The starting design is a 93-residue helical minibinder set against a DUF7344 domain-containing protein from Haladaptatus pallidirubidus.

Target: MARIDRDQIFHLLKSRRRRLVLDVLDRSNGRMRFRDLVESVASREYDTTRDRLDSTKRKRTYNALYQTHIPALADVGVVDYNSRSPRGTIRLGERATDVLFYLRIDPTQQMTSVSDRVEKVIDRLVRWL

Starting design: MRRRDAREARRAVRRFARRFDDPELRRRARRALRRYLRPARDPDERQDWDSDLFEALVRLGGDEGLALFLEIERREERSNAERLRAGDEFYAR

In silico complex, binder last:
Amino acid sequence: MARIDRDQIFHLLKSRRRRLVLDVLDRSNGRMRFRDLVESVASREYDTTRDRLDSTKRKRTYNALYQTHIPALADVGVVDYNSRSPRGTIRLGERATDVLFYLRIDPTQQMTSVSDRVEKVIDRLVRWL
Amino acid sequence: MRRRDAREARRAVRRFARRFDDPELRRRARRALRRYLRPARDPDERQDWDSDLFEALVRLGGDEGLALFLEIERREERSNAERLRAGDEFYAR
Repeated sequence: MARIDRDQIFHLLKSRRRRLVLDVLDRSNGRMRFRDLVESVASREYDTTRDRLDSTKRKRTYNALYQTHIPALADVGVVDYNSRSPRGTIRLGERATDVLFYLRIDPTQQMTSVSDRVEKVIDRLVRWL
Repeated sequence: MRRRDAREARRAVRRFARRFDDPELRRRARRALRRYLRPARDPDERQDWDSDLFEALVRLGGDEGLALFLEIERREERSNAERLRAGDEFYAR
């Protein structure tokens, strides 16, 4: 069985909404109702709480996930769903482990300040260039 | 992410961008840094900012570039969560 290739993984991870979908699902035992997924993603992308999330923002997130991001993730087997209706279930698919590996990638192994880790990664990248 | 840590990360990204030989990548990284210095107003603006920064870091660094991008994003999200918590405490006074 061929693995999803690295360029496809990077393309999927380019969208913050797709990164949020995967992170939320991973933290929720790998499955949840679409309505709940939308609320979690919308709250995080608008930097707000569920109590402060208005219906217009929630609808924008719902439409984007429904029309674009859930289908894109499903087409490559990273998520599965029985329905994209609000009561439908979205779950991590067979290929999700490959993408989650990159989503969880650790830039350093040393316990230094977060700033020090970022600078060390940048210094290594600069040496490569 | 504390404001000190965010400023240090932005400085590091600017230092990285200035060392590019490719003028197009320098321009994209500089545009991404300008957006990073002012908060995004909505997810569409945030997605444009993320796309520019992602392209700059991942294209030049592969896995390490991706790791750096995700670290910067995690720092920013933590900082936003801290602001929301502080706002709740202020509002409850």

The binder meets the target with three helices. On helix 1, Ala12, Phe16 and Arg19 lie against the target's C-terminal stretch from Ile122 to Leu129. Helix 3 rests Phe54 and Val58 on target Phe10, while helix 4 brings Leu66 and Leu70 to target Tyr102 and Leu103. Around these nonpolar contacts, the binder's Asp50, Glu55, Asp63, Glu73 and Glu77 pair with basic target residues. Nothing here is measured in a laboratory: every structure is modelled, and every effect is judged from the computed interface.

Each trial applies its swaps, always in the binder, to the best design so far.

## Trial 1: E64D and A67P

Both swaps fall on helix 4, where Glu64 grazes target Val121 and Arg124, and Ala67 rests on target Pro107. The variant ranks lower and has no reliable pose. Proline lacks a backbone amide hydrogen and may disrupt the helix, though its effect is not separated from that of the aspartate.

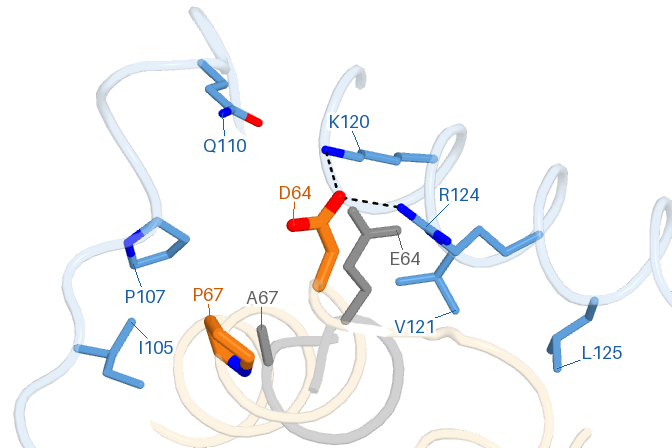
E64D and A67P near target Pro107, Val121 and Arg124, with old side chains gray, new ones orange and target residues blue. These views use one predicted model apiece and draw its polar contacts as dashes; the text follows the consensus of the predictions, so the two can differ.

## Trial 2: F54V and L68F

Phe54 on helix 3 covers target Phe10, Leu13 and Lys14, and Leu68 on helix 4 touches target Val118. Replacing them brings a predicted loss, with the binder's placement left uncertain. Valine may be too short for the patch, or phenylalanine too bulky at 68.

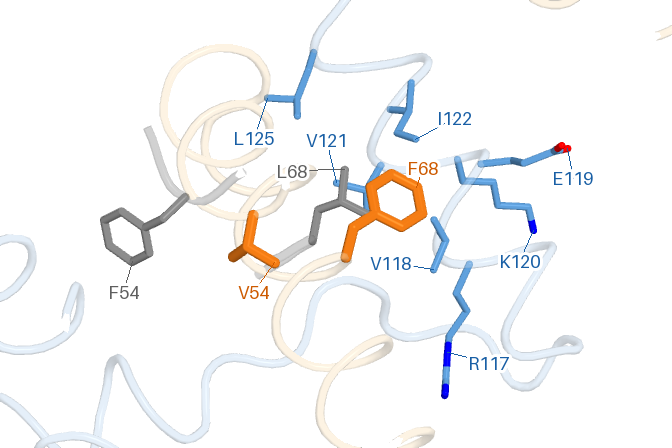
L68F and F54V overlaid on the earlier pose, with target Val118, Val121 and Ile122.

## Trial 3: F54L, E64D and E77F

This trial alters Phe54 on its patch, the lightly engaged Glu64, and Glu77, which forms a salt bridge from helix 4 to target Arg44. The combination is predicted to weaken binding. No dependable complex emerges, so contacts cannot show which swap is responsible.

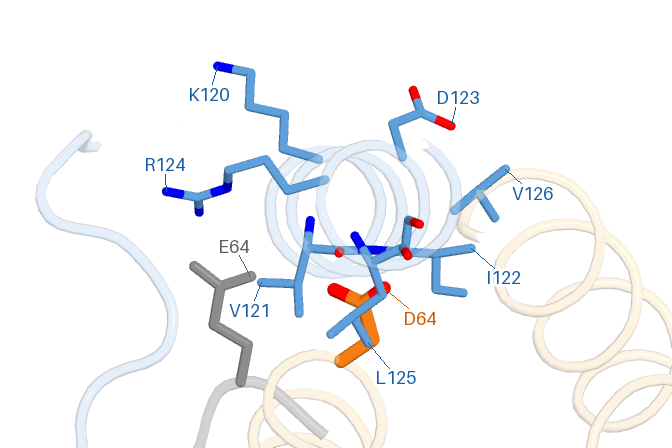
E64D overlaid on the earlier pose, near target Val121, Arg124 and Leu125.

## Trial 4: F54V, E64V and L84M

Valines replace Phe54 and Glu64, and methionine replaces Leu84, which meets target Thr48 from far along helix 4. The design ranks lower, without a settled pose. Valine branches close to the backbone and suits helices poorly, so adding two may be costly.

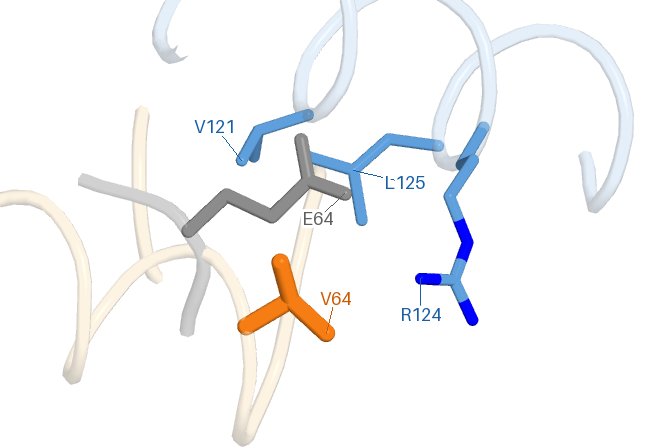
E64V beside target Val121, Arg124 and Leu125.

## Trial 5: L68W and E73S

On helix 4, Leu68 leans on target Val118, while Glu73 bridges target Arg16 and Arg19. The result is a predicted loss, and the binder cannot be placed with confidence. Serine cannot supply the charge those arginines pair with, and tryptophan may crowd its neighbours.

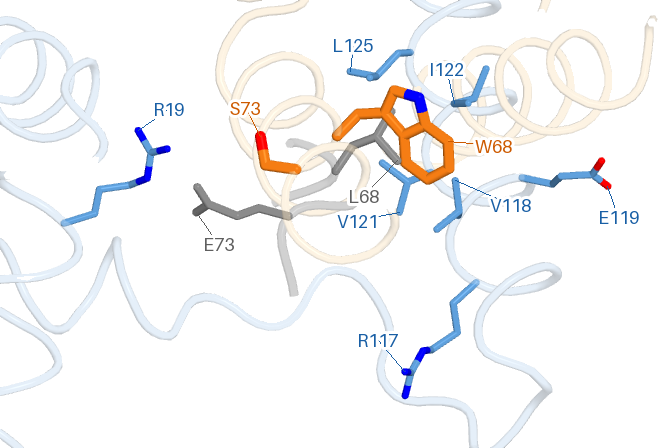
L68W and E73S overlaid on the earlier pose, with target Arg19, Val118 and Val121.

## Trial 6: E8F, E71F and E77Q

Three glutamates change: Glu8 on helix 1 has no lasting target contact, Glu71 on helix 4 lies against target Pro107, and Glu77 pairs with target Arg44. The predicted gain is large, and all three swaps are carried forward.

The pose shifts. Both new phenylalanines reach target Leu129, Phe71 keeps the Pro107 contact, and Gln77 holds no steady partner. Binder Arg15 and Gln47 gain hydrogen bonds to the backbone of target Trp128 and Arg17, respectively, while some other polar contacts lapse. Covering the target's nonpolar tail may help, but no swap can be credited alone.

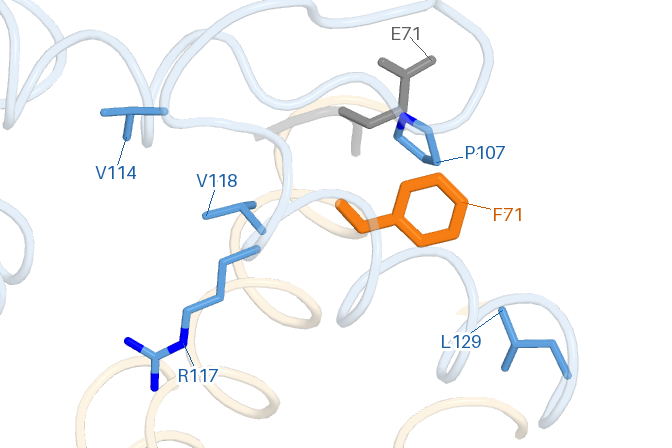
E71F among target Pro107, Val118 and Leu129.

## Trial 7: R46E and D63E

Arg46 on helix 3 lies against target Arg16 despite their like charges, and Asp63 on helix 4 bridges target Arg6 and Arg117. This variant ranks far lower.

In a shifted pose, Glu46 only brushes Arg16, so the charge reversal yields no salt bridge. Glu63 keeps Arg6 and adds hydrogen bonds to target Tyr102 and Ser115, but the backbone bonds made by binder Arg15 and Gln47 disappear. The cost may lie in this wider rearrangement.

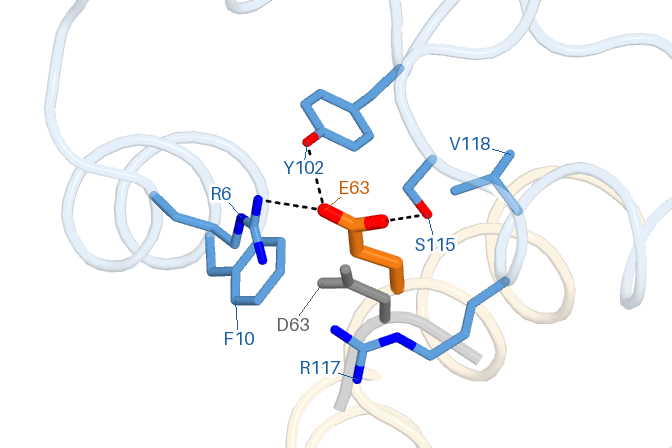
D63E near target Arg6, Tyr102, Ser115 and Arg117.

## Trial 8: F54L and F71Q

Two rings are removed: Phe54 from target Phe10, Leu13 and Lys14, and Phe71 from target Pro107 and Leu129. The ranking is essentially unchanged, and the best design so far stands.

The binder moves, with Leu54 retaining Phe10 and Lys14, and Gln71 meeting target Ile105. Neither ring appears indispensable here, and leucine may preserve enough nonpolar surface at 54.

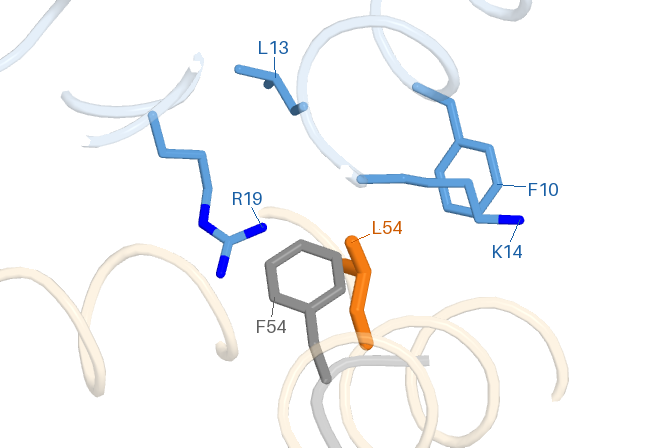
F54L against target Phe10, Leu13 and Lys14.

## Trial 9: A12F and S51Y

Ala12 on helix 1 skims target Leu129. Ser51 on helix 3 nestles against target Lys14 and hydrogen-bonds to its backbone. Making both aromatic is predicted to weaken binding greatly, and no trustworthy pose remains. A serine so near the target's main chain probably leaves little room for a ring, though Phe12 may also contribute.

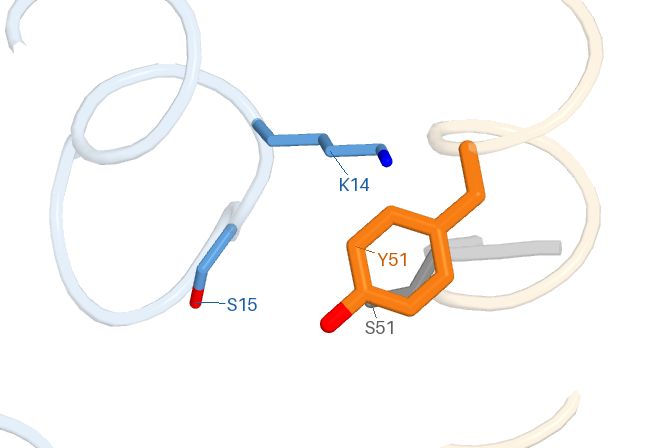
S51Y beside target Lys14 and Ser15.

## Trial 10: R15Y and S51Q

Both original residues hydrogen-bond to the target's backbone, Arg15 from helix 1 at Trp128 and Ser51 at Lys14. A large predicted loss follows.

With the pose altered, Tyr15 lies on target Val118 and Val121, and Gln51 touches Lys14 without the hydrogen bond. Binder Asp44 and Gln47 also lose polar contacts around target Arg17, suggesting that the longer residue at 51 unsettles helix 3.

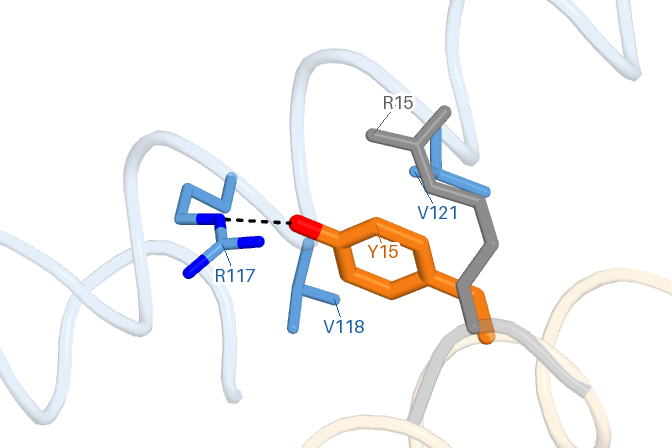
R15Y near target Arg117, Val118 and Val121, with the old binder overlaid on the new pose.

## Trial 11: F8H and Q47V

Phe8 touches target Leu129, while Gln47 on helix 3 hydrogen-bonds to target Ser15 and the backbone of Arg16 and Arg17. The variant falls far down the ranking and lacks a credible pose. Valine may sit poorly against that polar site, and histidine offers the tail a less hydrophobic ring.

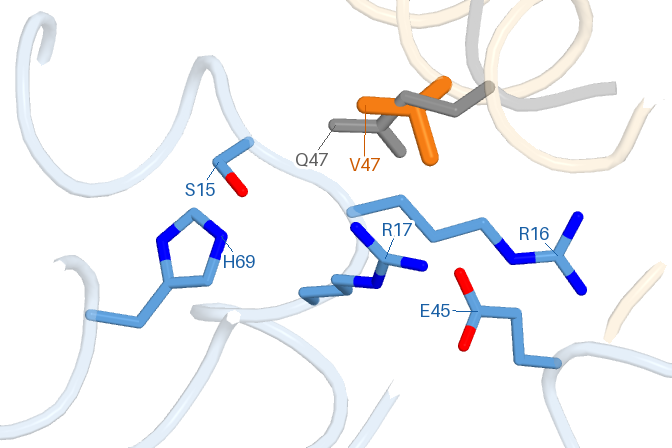
Q47V facing target Ser15, Arg16 and Arg17.

## Trial 12: R19M and L66N

Binder Arg19 on helix 1 lies on target Trp128, near the like-charged Arg124. Leu66 on helix 4 contacts target Phe10 and Tyr102. Predicted binding weakens sharply, and the modelled placement becomes unreliable. A polar asparagine probably suits those two rings badly, although the methionine's part is unknown.

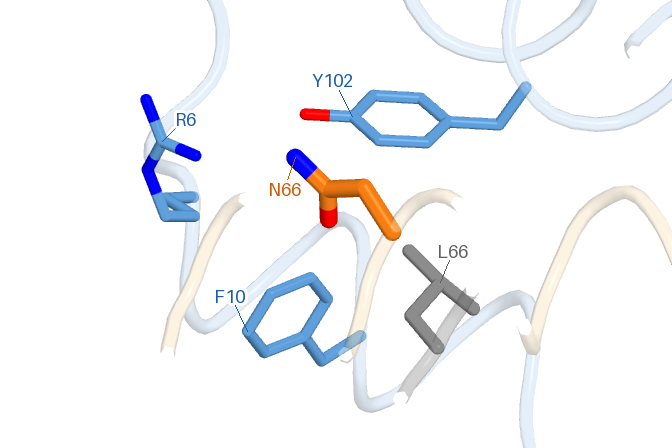
L66N overlaid on the earlier pose, with target Arg6, Phe10 and Tyr102.

## Trial 13: D50W and F54I

On helix 3, Asp50 touches target Arg16 and forms a salt bridge with target Arg19, one turn from Phe54 and its patch. The pair gives a large predicted loss.

Trp50 keeps the Arg16 contact but cannot form the bridge. Ile54 reaches only Lys14, letting go of the target Phe10 that leucine retained in trial 8. Both charge pairing and nonpolar fit seem to suffer.

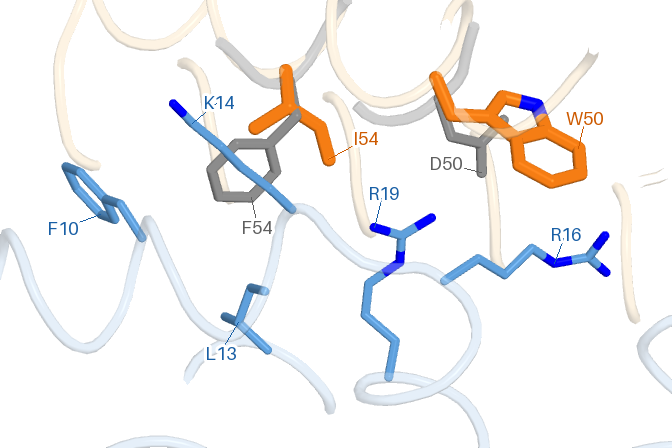
F54I and D50W with target Phe10, Leu13, Lys14, Arg16 and Arg19.

## Trial 14: D63E and F71E

Asp63 pairs with target Arg6 and Arg117, and Phe71 spans target Pro107 and Leu129. With glutamate at both, the design ranks higher and becomes the best so far.

The pose shifts: Glu63 bridges Arg6 and hydrogen-bonds to target Tyr102, Glu71 keeps Pro107, and binder Asp44 gains a salt bridge to target Arg60. The added charge pairing may help. Because D63E is shared with trial 7, the loss there now points toward R46E, though F71E complicates the comparison.

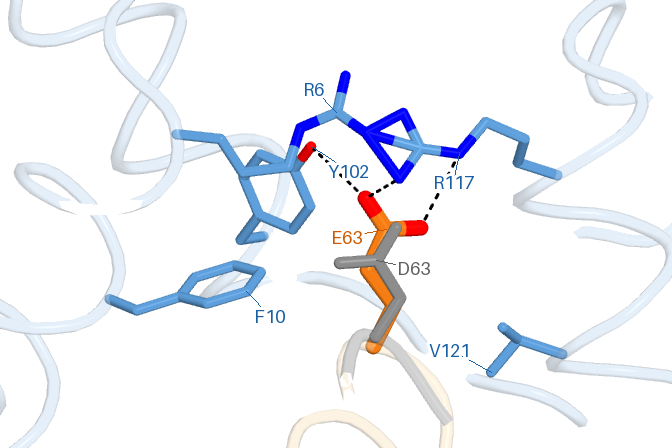
D63E beside target Arg6, Phe10 and Tyr102.

## Trial 15: Q47D and E63V

Gln47 hydrogen-bonds along the target's Ser15 to Arg17 stretch, and Glu63 engages target Arg6 and Tyr102. The swaps are predicted to strengthen binding, and both are kept.

Binder Asp47 preserves the bonds to Ser15 and the backbone of Arg16 and Arg17. Val63 gives up the salt bridge and merely grazes its surroundings. A carboxylate plausibly suits backbone amides at the start of an arginine-rich helix, but the two swaps are not tested apart.

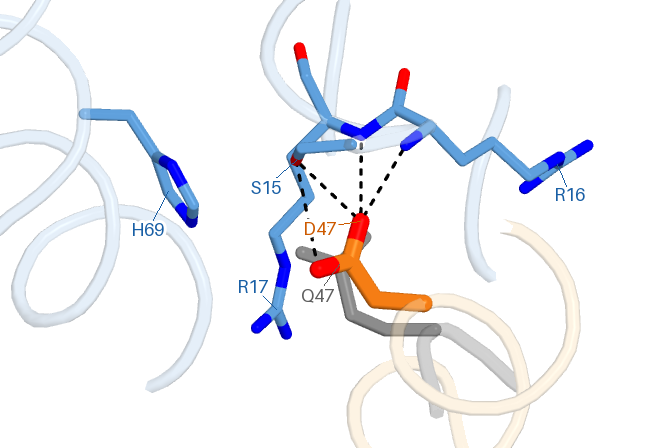
Q47D at target Ser15, Arg16 and Arg17.

## Trial 16: D47S and E71D

Binder Asp47 makes the hydrogen bonds just described, while Glu71 touches target Pro107 near the like-charged Asp106. Shortening both leaves the ranking about level, and neither swap is adopted.

Ser47 has no persistent contact, Asp71 stays on Pro107, and a shift brings binder Leu84 onto target Asp47 and Thr48. That may compensate, but the hydrogen bonds at 47 appear dispensable in this setting.

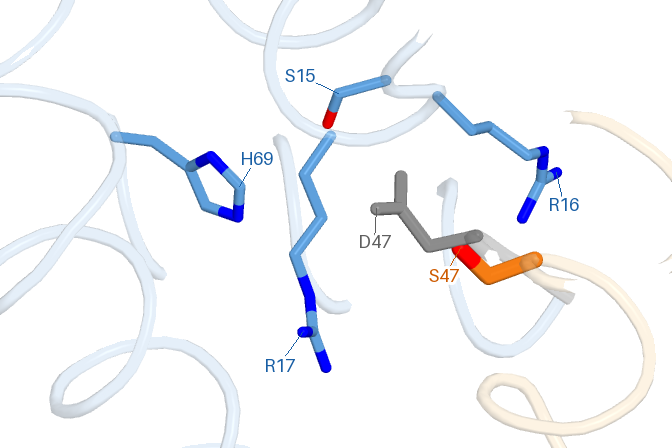
D47S near target Ser15, Arg16 and Arg17.

## Trial 17: D44E, L66I and E73Q

Asp44 on helix 3 bridges target Arg17 and Arg60, Leu66 meets target Phe10 and Tyr102, and Glu73 pairs with target Arg19. These chemically modest swaps rank far lower.

Glu44 retains only Arg17, Ile66 only Phe10, and Gln73 trades the salt bridge for a hydrogen bond. The pose moves, and binder Asp47 detaches from target Ser15. Several small mismatches in reach, shape and charge probably add up.

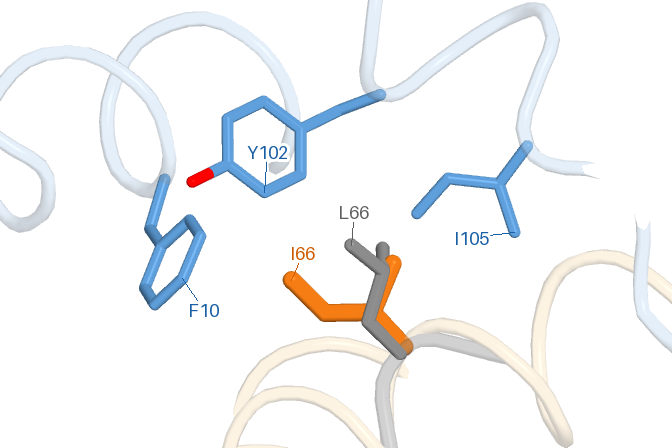
L66I with target Phe10, Tyr102 and Ile105, the old binder overlaid on the new pose.

## Trial 18: R19Y, S51Q and E71V

Binder Arg19 now has no regular target partner, Ser51 bonds to the backbone of target Lys14, and Glu71 rests on target Pro107. The outcome is a large predicted loss.

In the shifted complex, Tyr19 finds no steady contact and Val71 adds target Val118. Gln51 again forfeits the backbone bond, which makes it the likeliest cause, though it is never tested alone.

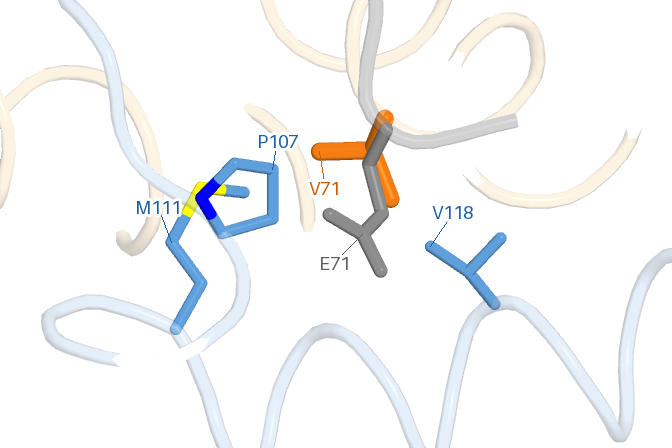
E71V near target Pro107, Met111 and Val118, with the old binder overlaid on the new pose.

## The final design

The best design overall comes from trial 15. It ranks far higher than the start and has a confidently predicted interface. Its net swaps are E8F, Q47D, D63V and E77Q, with position 71 back at its original glutamate.

Final design: MRRRDARFARRAVRRFARRFDDPELRRRARRALRRYLRPARDPDERDDWDSDLFEALVRLGGVEGLALFLEIERREQRSNAERLRAGDEFYAR

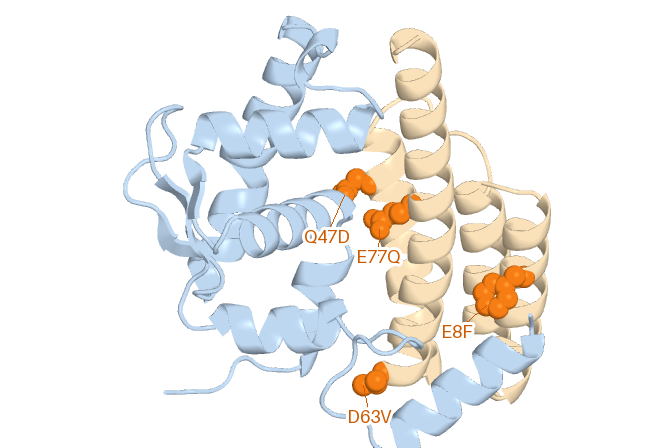
The final complex, with the target pale blue, the binder pale orange and side chains that differ from the start as orange spheres.

## What the target wants from a binder

The predictions favor a nonpolar centre over target Phe10, Leu13, Tyr102 and Leu103, supplied by binder Phe54, Val58, Leu66 and Leu70. Leucine can be tolerated at 54, whereas valine or isoleucine there, and asparagine or isoleucine at 66, appear only in lower-ranking designs. A hydrophobic residue at 8 also seems useful, with Phe8 finally resting on target Leu125.

Beside that centre, the predictions favor acids facing the target's basic residues: binder Asp44 at Arg17 and Arg60, Asp50 and Glu73 at Arg19, and Glu55 at Lys14. The binder's position 51 seems to need a small hydrogen-bonding side chain such as serine. Position 47 suits a polar one, with aspartate in the best design, while 63 and 71 accept varied chemistry.

The changes to avoid, by these predictions, are enlarging Ser51, removing the charge at 50 or 73, and putting proline into helix 4. Charge matching alone is an unsafe guide, since the variant with glutamate in place of binder Arg46 ranks far lower. Because every trial combines swaps, each preference remains an inference from modelled complexes.